# Mutating a minibinder against an archaeal carbonic anhydrase

The target was carbonic anhydrase from *Archaeoglobus fulgidus*.

Target sequence: MVLEGSKGKGNEFSGNLAIFCSDERFAFATIDFIKQVLKMDNFDLIVVPGGPAFIAQSEVSLIDRLELLLRAHKIKKIALVAHEDCGYYRSQNPELSTEKIHQKQLDDISKAVKDLNRRGIEVFAFFAFVEGNEVVFKELSSSP

Starting binder sequence: QEVFNLKEGEIEVKLPAGVSLIFVRDKDKAYAYLKDAKGEKKRINFNPDKVKEDVNFKVIVEWKDFRFTLKPEKDKVNITVDYKGKRRLFEIIL

Backbone model:
Amino acid sequence: MVLEGSKGKGNEFSGNLAIFCSDERFAFATIDFIKQVLKMDNFDLIVVPGGPAFIAQSEVSLIDRLELLLRAHKIKKIALVAHEDCGYYRSQNPELSTEKIHQKQLDDISKAVKDLNRRGIEVFAFFAFVEGNEVVFKELSSSP
Amino acid sequence: QEVFNLKEGEIEVKLPAGVSLIFVRDKDKAYAYLKDAKGEKKRINFNPDKVKEDVNFKVIVEWKDFRFTLKPEKDKVNITVDYKGKRRLFEIIL
């Protein structure tokens, strides 16, 4: 008689990944937004200073970790969230105005969206800022 | 303030310039999209289903000179639509 033991569910991952900045002013609201509005109950996390900046800026160590995760967890959907007043971008661009830093963030995330879309990944991109006592997530790209 | 009830089926909120904001509930699935007079559609990355907890954020979507501000609450979504200097407010009851 073959006993039915505990079968591991194996490596059946959600296929969802979120990439955003570690800045505490936005990080927890971003998790909540992804869960409650994008309805991603489970997702992998890449949470680093500058958030998705590493994709457009081709930071090799982070790109290698991202590519491993994409294959190993069969990622199909990625949420990318940049945010206002990012210390990473300001440290890299001390001479740029806030408006020019914002435009650079938009350009970088647009490049990241294109790169990920070429891999067949659906990307949900947002820019987060504070208005009053609330975090606001502004949609940057979407695809039906 | 206008109030719409989303139970089963869809709600179409007609806006200026032949644009509509559409909320759909099909059993366990809920989604939203925008449609223009030519039939072009844009999915909104906002699932209108109930949130489980109070949230302290809102979502902005812009399309064809419209700005939609969506504030999810436990049993409803509060929506502000700004278009060419005019503002309209309504709720979708979930």
């Amino acid at each position: 008689m073959v006993l039915e033991g505990s079968k591991g569910k194996g490596n059946e991952f959600s296929g969802n990944l979120a990439i955003f900045c570690s800045d505490e002013r936005f990080a927890f609201a971003t998790i909540d937004f992804i869960k409650q509005v994008l309805k991603m109950d489970n997702f992998d996390l890449i949470v680093v200073p500058g958030g998705p900046a590493f994709i457009a800026q081709s930071e090799v160590s982070l790109i290698d970790r991202l590519e491993l995760l994409l294959r190993a967890h069969k990622i199909k959907k990625i949420a990318l969230v940049a945010h206002e007043d990012c210390g990473y971008y300001r440290s890299q661009n001390p001479e740029l105005s806030t408006e020019k830093i914002h435009q650079k963030q938009l350009d970088d995330i647009s490049k990241a969206v294109k790169d990920l879309n070429r891999r067949g990944i659906e990307v949900f991109a947002f820019f987060a800022f504070v208005e009053g006592n609330e975090v606001v997530f502004k949609e940057l790209s979407s695809s039906p | 303030q206008e109030v719409f009830n989303l139970k089963e089926g869809e709600i179409e909120v007609k806006l200026p310039a032949g644009v509509s904001l559409i909320f759909v509930r099909d059993k366990d699935k809920a989604y939203a999209y925008l449609k223009d007079a030519k039939g072009e559609k844009k999915r909104i990355n906002f699932n209108p289903d109930k949130v489980k907890e109070d949230v302290n954020f809102k979502v902005i979507v812009e399309w064809k000179d419209f700005r939609f501000t969506l504030k999810p609450e436990k049993d409803k979504v509060n929506i502000t639509v700004d278009y060419k200097g005019k503002r309209r407010l309504f709720e979708i009851i979930l």

All structures and changes in binding described here were predicted by computation, not measured.

## Round 1: F57->Y + P72->A

The binder's loop residue F57 lay against target D32, F33, V37, V135 and F137, while P72, in a strand, only grazed target V37. The mutant was a poorer predicted binder and was dropped. Y57 kept that packing and added hydrogen bonds to target D32 and the F33 backbone, while A72 made no lasting contact. Burying a hydroxyl may have cost more than those bonds repaid, though removing the proline could also have mattered.

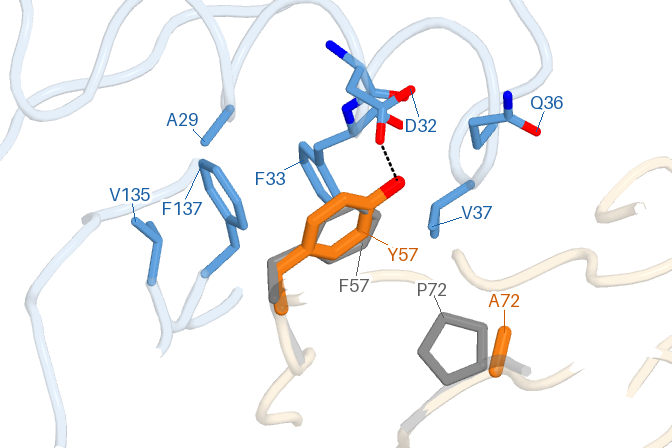
F57->Y + P72->A near target D32, F33 and V37, with old side chains gray, new ones orange and target residues blue. Here and below, any dashes link polar atoms that lie close in one sampled model; the discussion ignores those that don't recur across predictions.

## Round 2: F46->E + F57->Y

The binder's F46, in another loop, rested on target V37, and F57 again started from its largely hydrophobic patch. This pair made a much poorer predicted binder and was discarded. E46 reached target L38, K39 and F124, but Y57 no longer touched V37, and binder N45 lost its hold on target F124 and E139. A carboxylate among nonpolar side chains probably explained the additional damage relative to round 1.

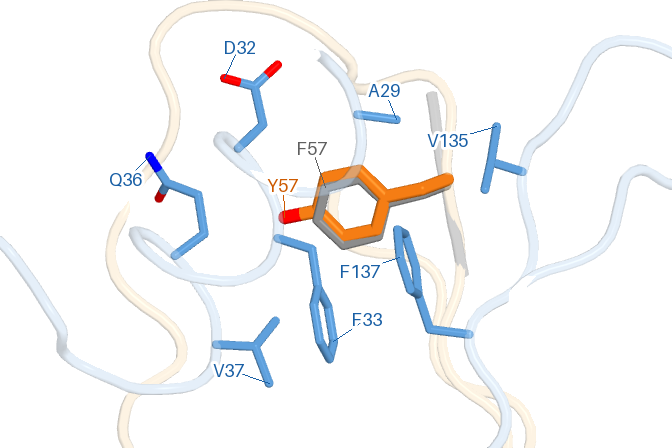
F57->Y beside target D32, F33, V135 and F137.

## Round 3: R43->Y + K52->R

The binder's strand residue R43 brushed target E139 and S142, and loop residue K52 hydrogen-bonded through its backbone to target Q36. The result was an equally good predicted binder, so the parent sequence stayed. Y43 remained peripheral. R52 kept the backbone bond and formed a salt bridge with target D41, but also approached target K35, so attraction and repulsion may have cancelled.

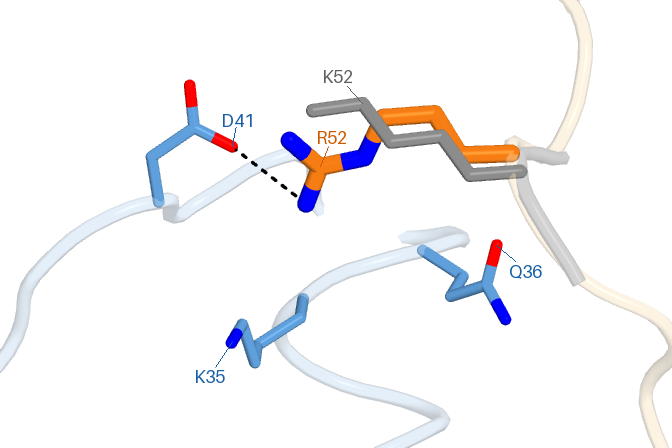
K52->R with target K35, Q36 and D41.

## Round 4: D54->L + E62->K

The binder's D54 sat in a loop without a stable target contact, whereas E62, on the strand that paired with the target, formed a salt bridge with target K138. The changes gave a poorer predicted binder and were not kept. L54 found nothing to pack against, and K62 put a positive charge beside K138. Turning attraction into repulsion was the likelier cause.

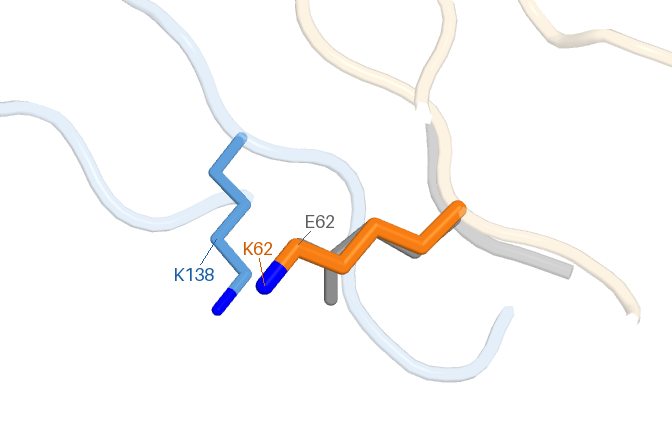
E62->K next to target K138.

## Round 5: E53->Q + F57->V

The binder's loop residue E53 lay near the like-charged target D32, and F57 spanned the patch around target F33 and F137. The mutant was neither a better nor a poorer predicted binder, and the parent sequence stood. Q53 removed the repulsion, V57 retained only F137, and binder V55 replaced V51 against target Q36. Either the large ring was dispensable or the charge relief offset its loss.

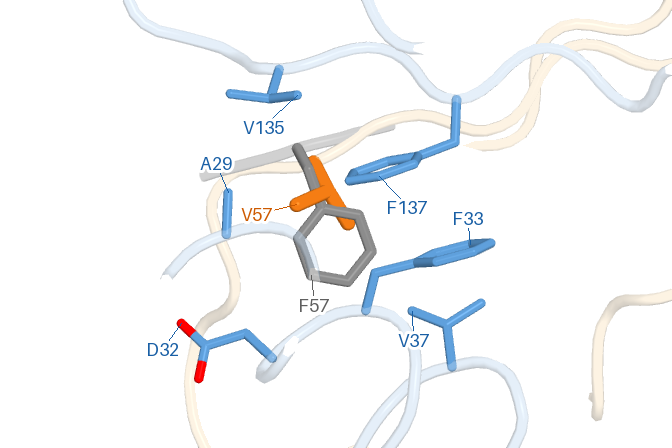
F57->V among target F33, V37, V135 and F137.

## Round 6: N45->P + F57->V

The binder's loop residue N45 touched target F124, E139 and S142 and hydrogen-bonded to E139 and the S141 backbone. Its mutation was paired with the same shortening of F57. Together they produced a better predicted binder, which became the parent sequence. P45 gave up the hydrogen bonds and settled against target F126 and E139, while V57 again touched F137. Comparison with round 5 pointed toward the proline, which may have stiffened the loop and suited the aromatic surface, although it was never tested alone.

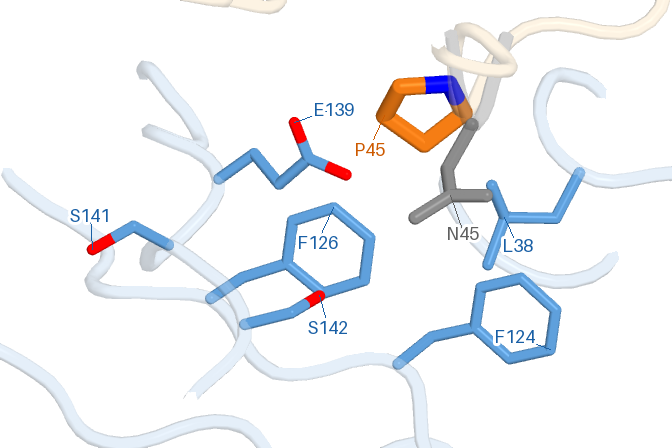
N45->P with target F124, F126, E139 and S141.

## Round 7: D49->S + E53->R

In the binder's loop, D49 made a backbone hydrogen bond to target K39, and E53 now just skimmed target Q36. This variant was a comparable predicted binder and was set aside. R53 gained a salt bridge with target D32, while S49 lost the bond to K39. The exchange may have been even, or the new ion pair worth little in competition with water.

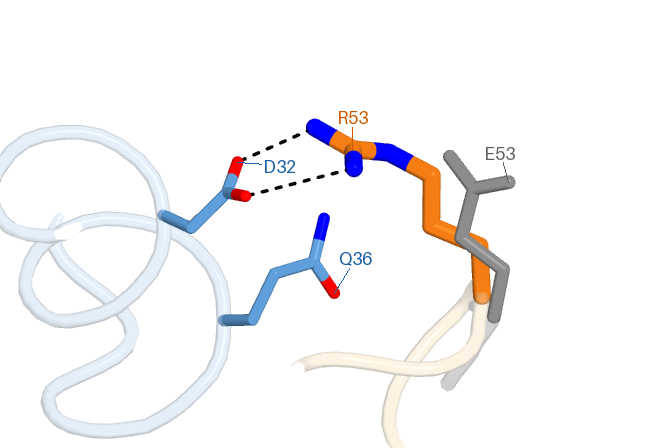
E53->R near target D32 and Q36.

## Round 8: F46->K + E53->Y

The binder's F46 still leaned on target V37, with E53 at the margin of target Q36. A poorer predicted binder resulted, leaving the parent sequence in place. K46 still reached V37, and Y53 packed against target D32 and Q36 and hydrogen-bonded to D32. Despite those additions, a charge at binder position 46 may again have been unwelcome. Binder K58 also lost its salt bridge to target E131.

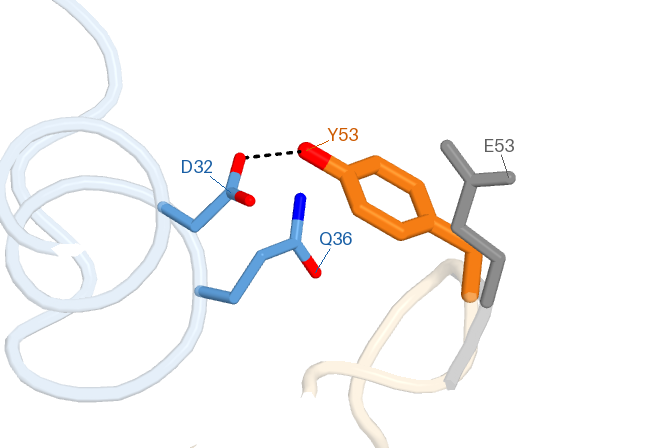
E53->Y alongside target D32 and Q36.

## Round 9: E62->W + K71->H

Both of these binder strand residues formed salt bridges, E62 with target K138 and K71 with target E134. Replacing them yielded a far poorer predicted binder, which was abandoned. W62 still lay against K138, and H71 hydrogen-bonded to E134, but neither ion pair survived. As in round 4, charge complementarity along the target's strands seemed hard to replace.

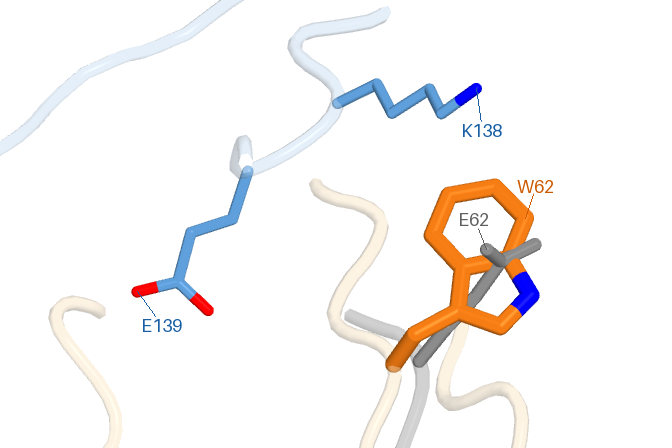
E62->W beside target K138 and E139.

## Round 10: K42->L + F46->L

The binder's strand residue K42 formed a salt bridge with target E139, and F46 contacted target V37. The double mutant was a markedly poorer predicted binder and went no further. L42 lost touch with the target, and the bridge from binder K58 to target E131 also disappeared. Because L46 stayed hydrophobic and still met V37, losing the lysine was the more plausible cause, though leucine's branched shape may have contributed.

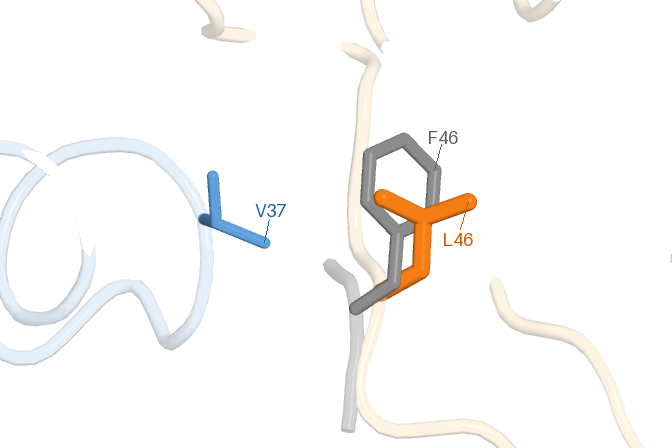
F46->L against target V37.

## Round 11: K52->D + V59->L + F90->L

The binder's K52 held target Q36 through its backbone, V59 on the pairing strand touched target F33, and F90, in another strand, had no persistent target contact. This combination was a better predicted binder and took over as the parent sequence. L59 extended to target V37 and F126 as well as F33, D52 kept the backbone bond, and L90 stayed off the interface. Binder P45 and V57 also picked up target F124 and A29, respectively. Fuller hydrophobic packing was a reasonable explanation, but no mutation was isolated. The bridge from binder K58 to target E131 was lost here too, suggesting it was not essential.

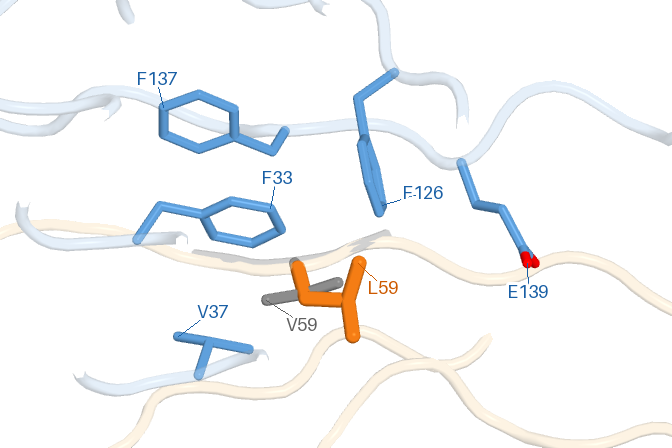
V59->L among target F33, V37 and F126.

## Round 12: F46->M + V51->F

The binder's F46 sat on target V37, while V51, in the same loop, made only glancing contact with target Q36 and K39. The pair gave a better predicted binder and was adopted as the parent sequence. M46 preserved the V37 contact, and F51 packed against Q36. Binder D52 also closed on Q36, and backbone bonds to target K39 shifted from binder K50 to N47 and D49. A flexible methionine and a broader ring may together have seated the loop more snugly.

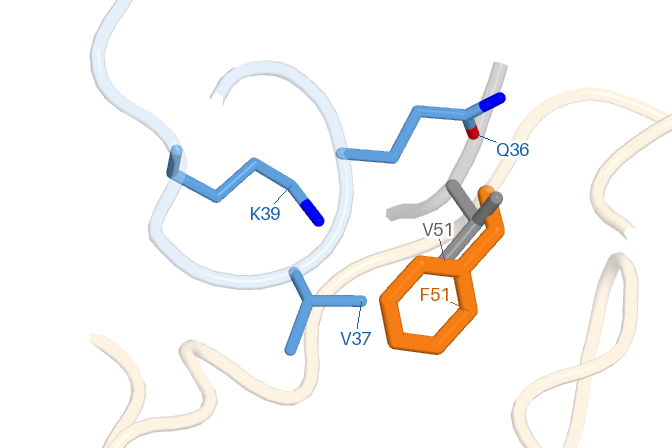
V51->F near target Q36, V37 and K39.

## Round 13: F51->Y + I60->L + R67->E

The binder's F51 covered target Q36. I60, on the pairing strand, touched target F129, V136 and K138 and made backbone bonds to F137 and E139. Binder R67, one strand over, sat near the like-charged K138. The triple mutant was a poorer predicted binder and was not retained. Y51 added target K39, L60 kept the isoleucine's contacts, and E67 removed the repulsion, so these contacts did not explain the decline. Hydrogen bonds lost elsewhere, from binder N47 to target K39 and binder N56 to target N133, may have contributed.

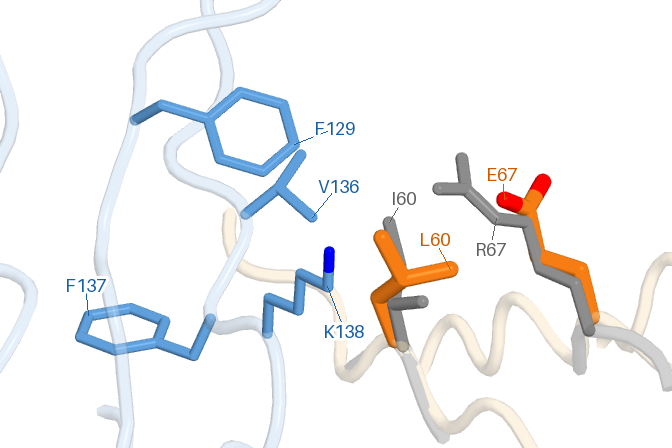
I60->L + R67->E with target F129, V136 and K138.

## Round 14: I60->W + K71->S

The binder's I60 lay across target F129, V136 and K138, and K71 paired with target E134. The mutant came out as a similar predicted binder, and the parent sequence was kept. W60 preserved the packing and backbone bonds, while S71 no longer reached the target. Unless tryptophan compensated for it, the K71 bridge was dispensable, which hinted that E62 was the greater loss in round 9.

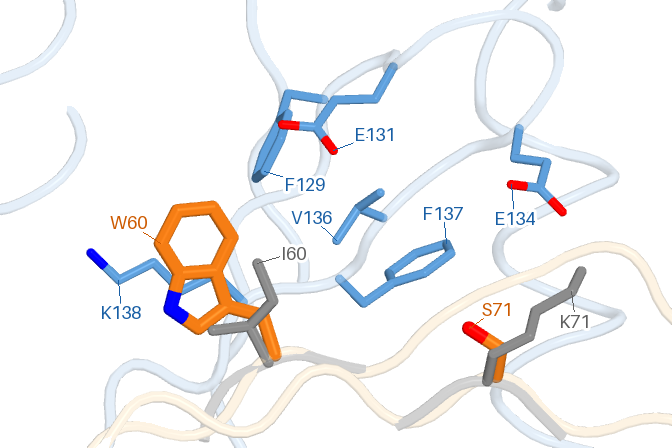
I60->W + K71->S near target F129, E134, V136 and K138.

## Round 15: D52->K + I60->E

The binder's D52 both packed against and backbone-bonded to target Q36, and I60 covered the nonpolar target residues F129 and V136. These mutations made a poorer predicted binder and were left behind. K52 kept only the backbone bond. E60 maintained strand pairing and touched target K138, but lost F129 and V136. Uncovering that patch probably hurt, although undoing the round 11 mutation at position 52 may have done so too.

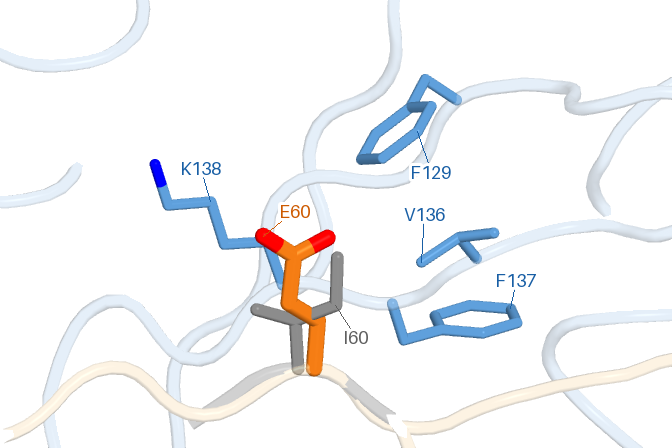
I60->E beside target F129, V136 and K138.

## Round 16: D54->L + V55->N + L59->A

In the binder's loop, D54 grazed target Q36 and V55 packed against it, while L59 now contacted target F33 and F126. The outcome was a much poorer predicted binder, so the parent sequence remained. L54 made no stable contact, N55 moved to target D32, and A59 kept only F33. Binder N47 and D49 also lost their backbone bonds to target K39. A cavity left by alanine was a likely cause, consistent with round 11, though the loop mutations could have shared responsibility.

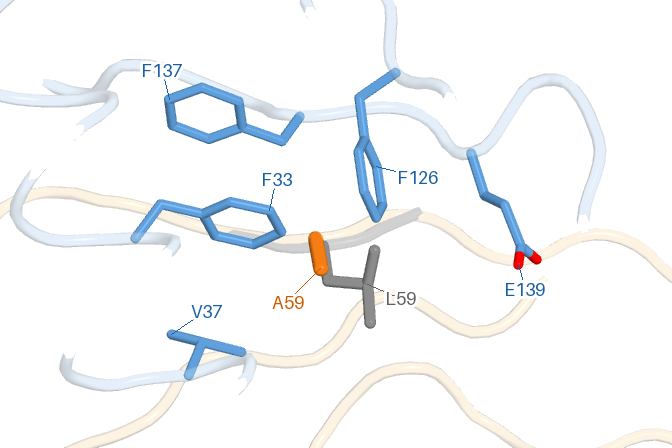
L59->A among target F33, V37 and F126.

## The best design and what the target favored

The round 12 sequence was the best overall and a far better predicted binder than the start, with a confidently modelled interface. It carried N45->P + F46->M + V51->F + K52->D + F57->V + V59->L + F90->L.

Final binder sequence: QEVFNLKEGEIEVKLPAGVSLIFVRDKDKAYAYLKDAKGEKKRIPMNPDKFDEDVNVKLIVEWKDFRFTLKPEKDKVNITVDYKGKRRLLEIIL

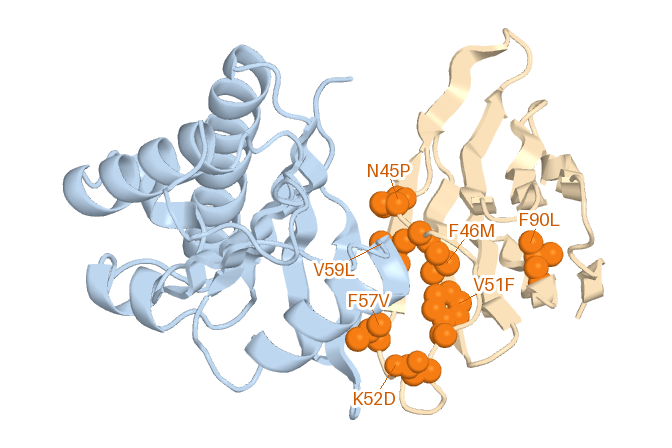
The whole final complex, with the target pale blue, the binder pale orange and side chains that differ from the start as orange spheres.

With mutations always tested in groups, preferences at single positions remained inferences. The predictions favored a binder strand paired through K58 and I60 with the backbone of target V135, F137 and E139, with nonpolar side chains around it. Leucine at binder position 59 suited target F33 and F126, proline at 45 suited F124 and F126, and valine at 57 sufficed for F33 and F137. Isoleucine, or possibly tryptophan, at 60 covered target F129 and V136. Along the target's helix, the favored arrangement put binder M46 on V37 and binder F51, D52 and V55 around Q36, with loop backbone bonds to target K39.

Around this core, the predictions favored keeping a positive binder residue at 42 opposite target E139 and a negative one at 62 opposite target K138. They disfavored designs that broke those pairs, put a charge at 46 or 60, placed tyrosine at 57, or shrank 59 to alanine. Extra polar contacts with target D32 or D41 came with no net predicted gain.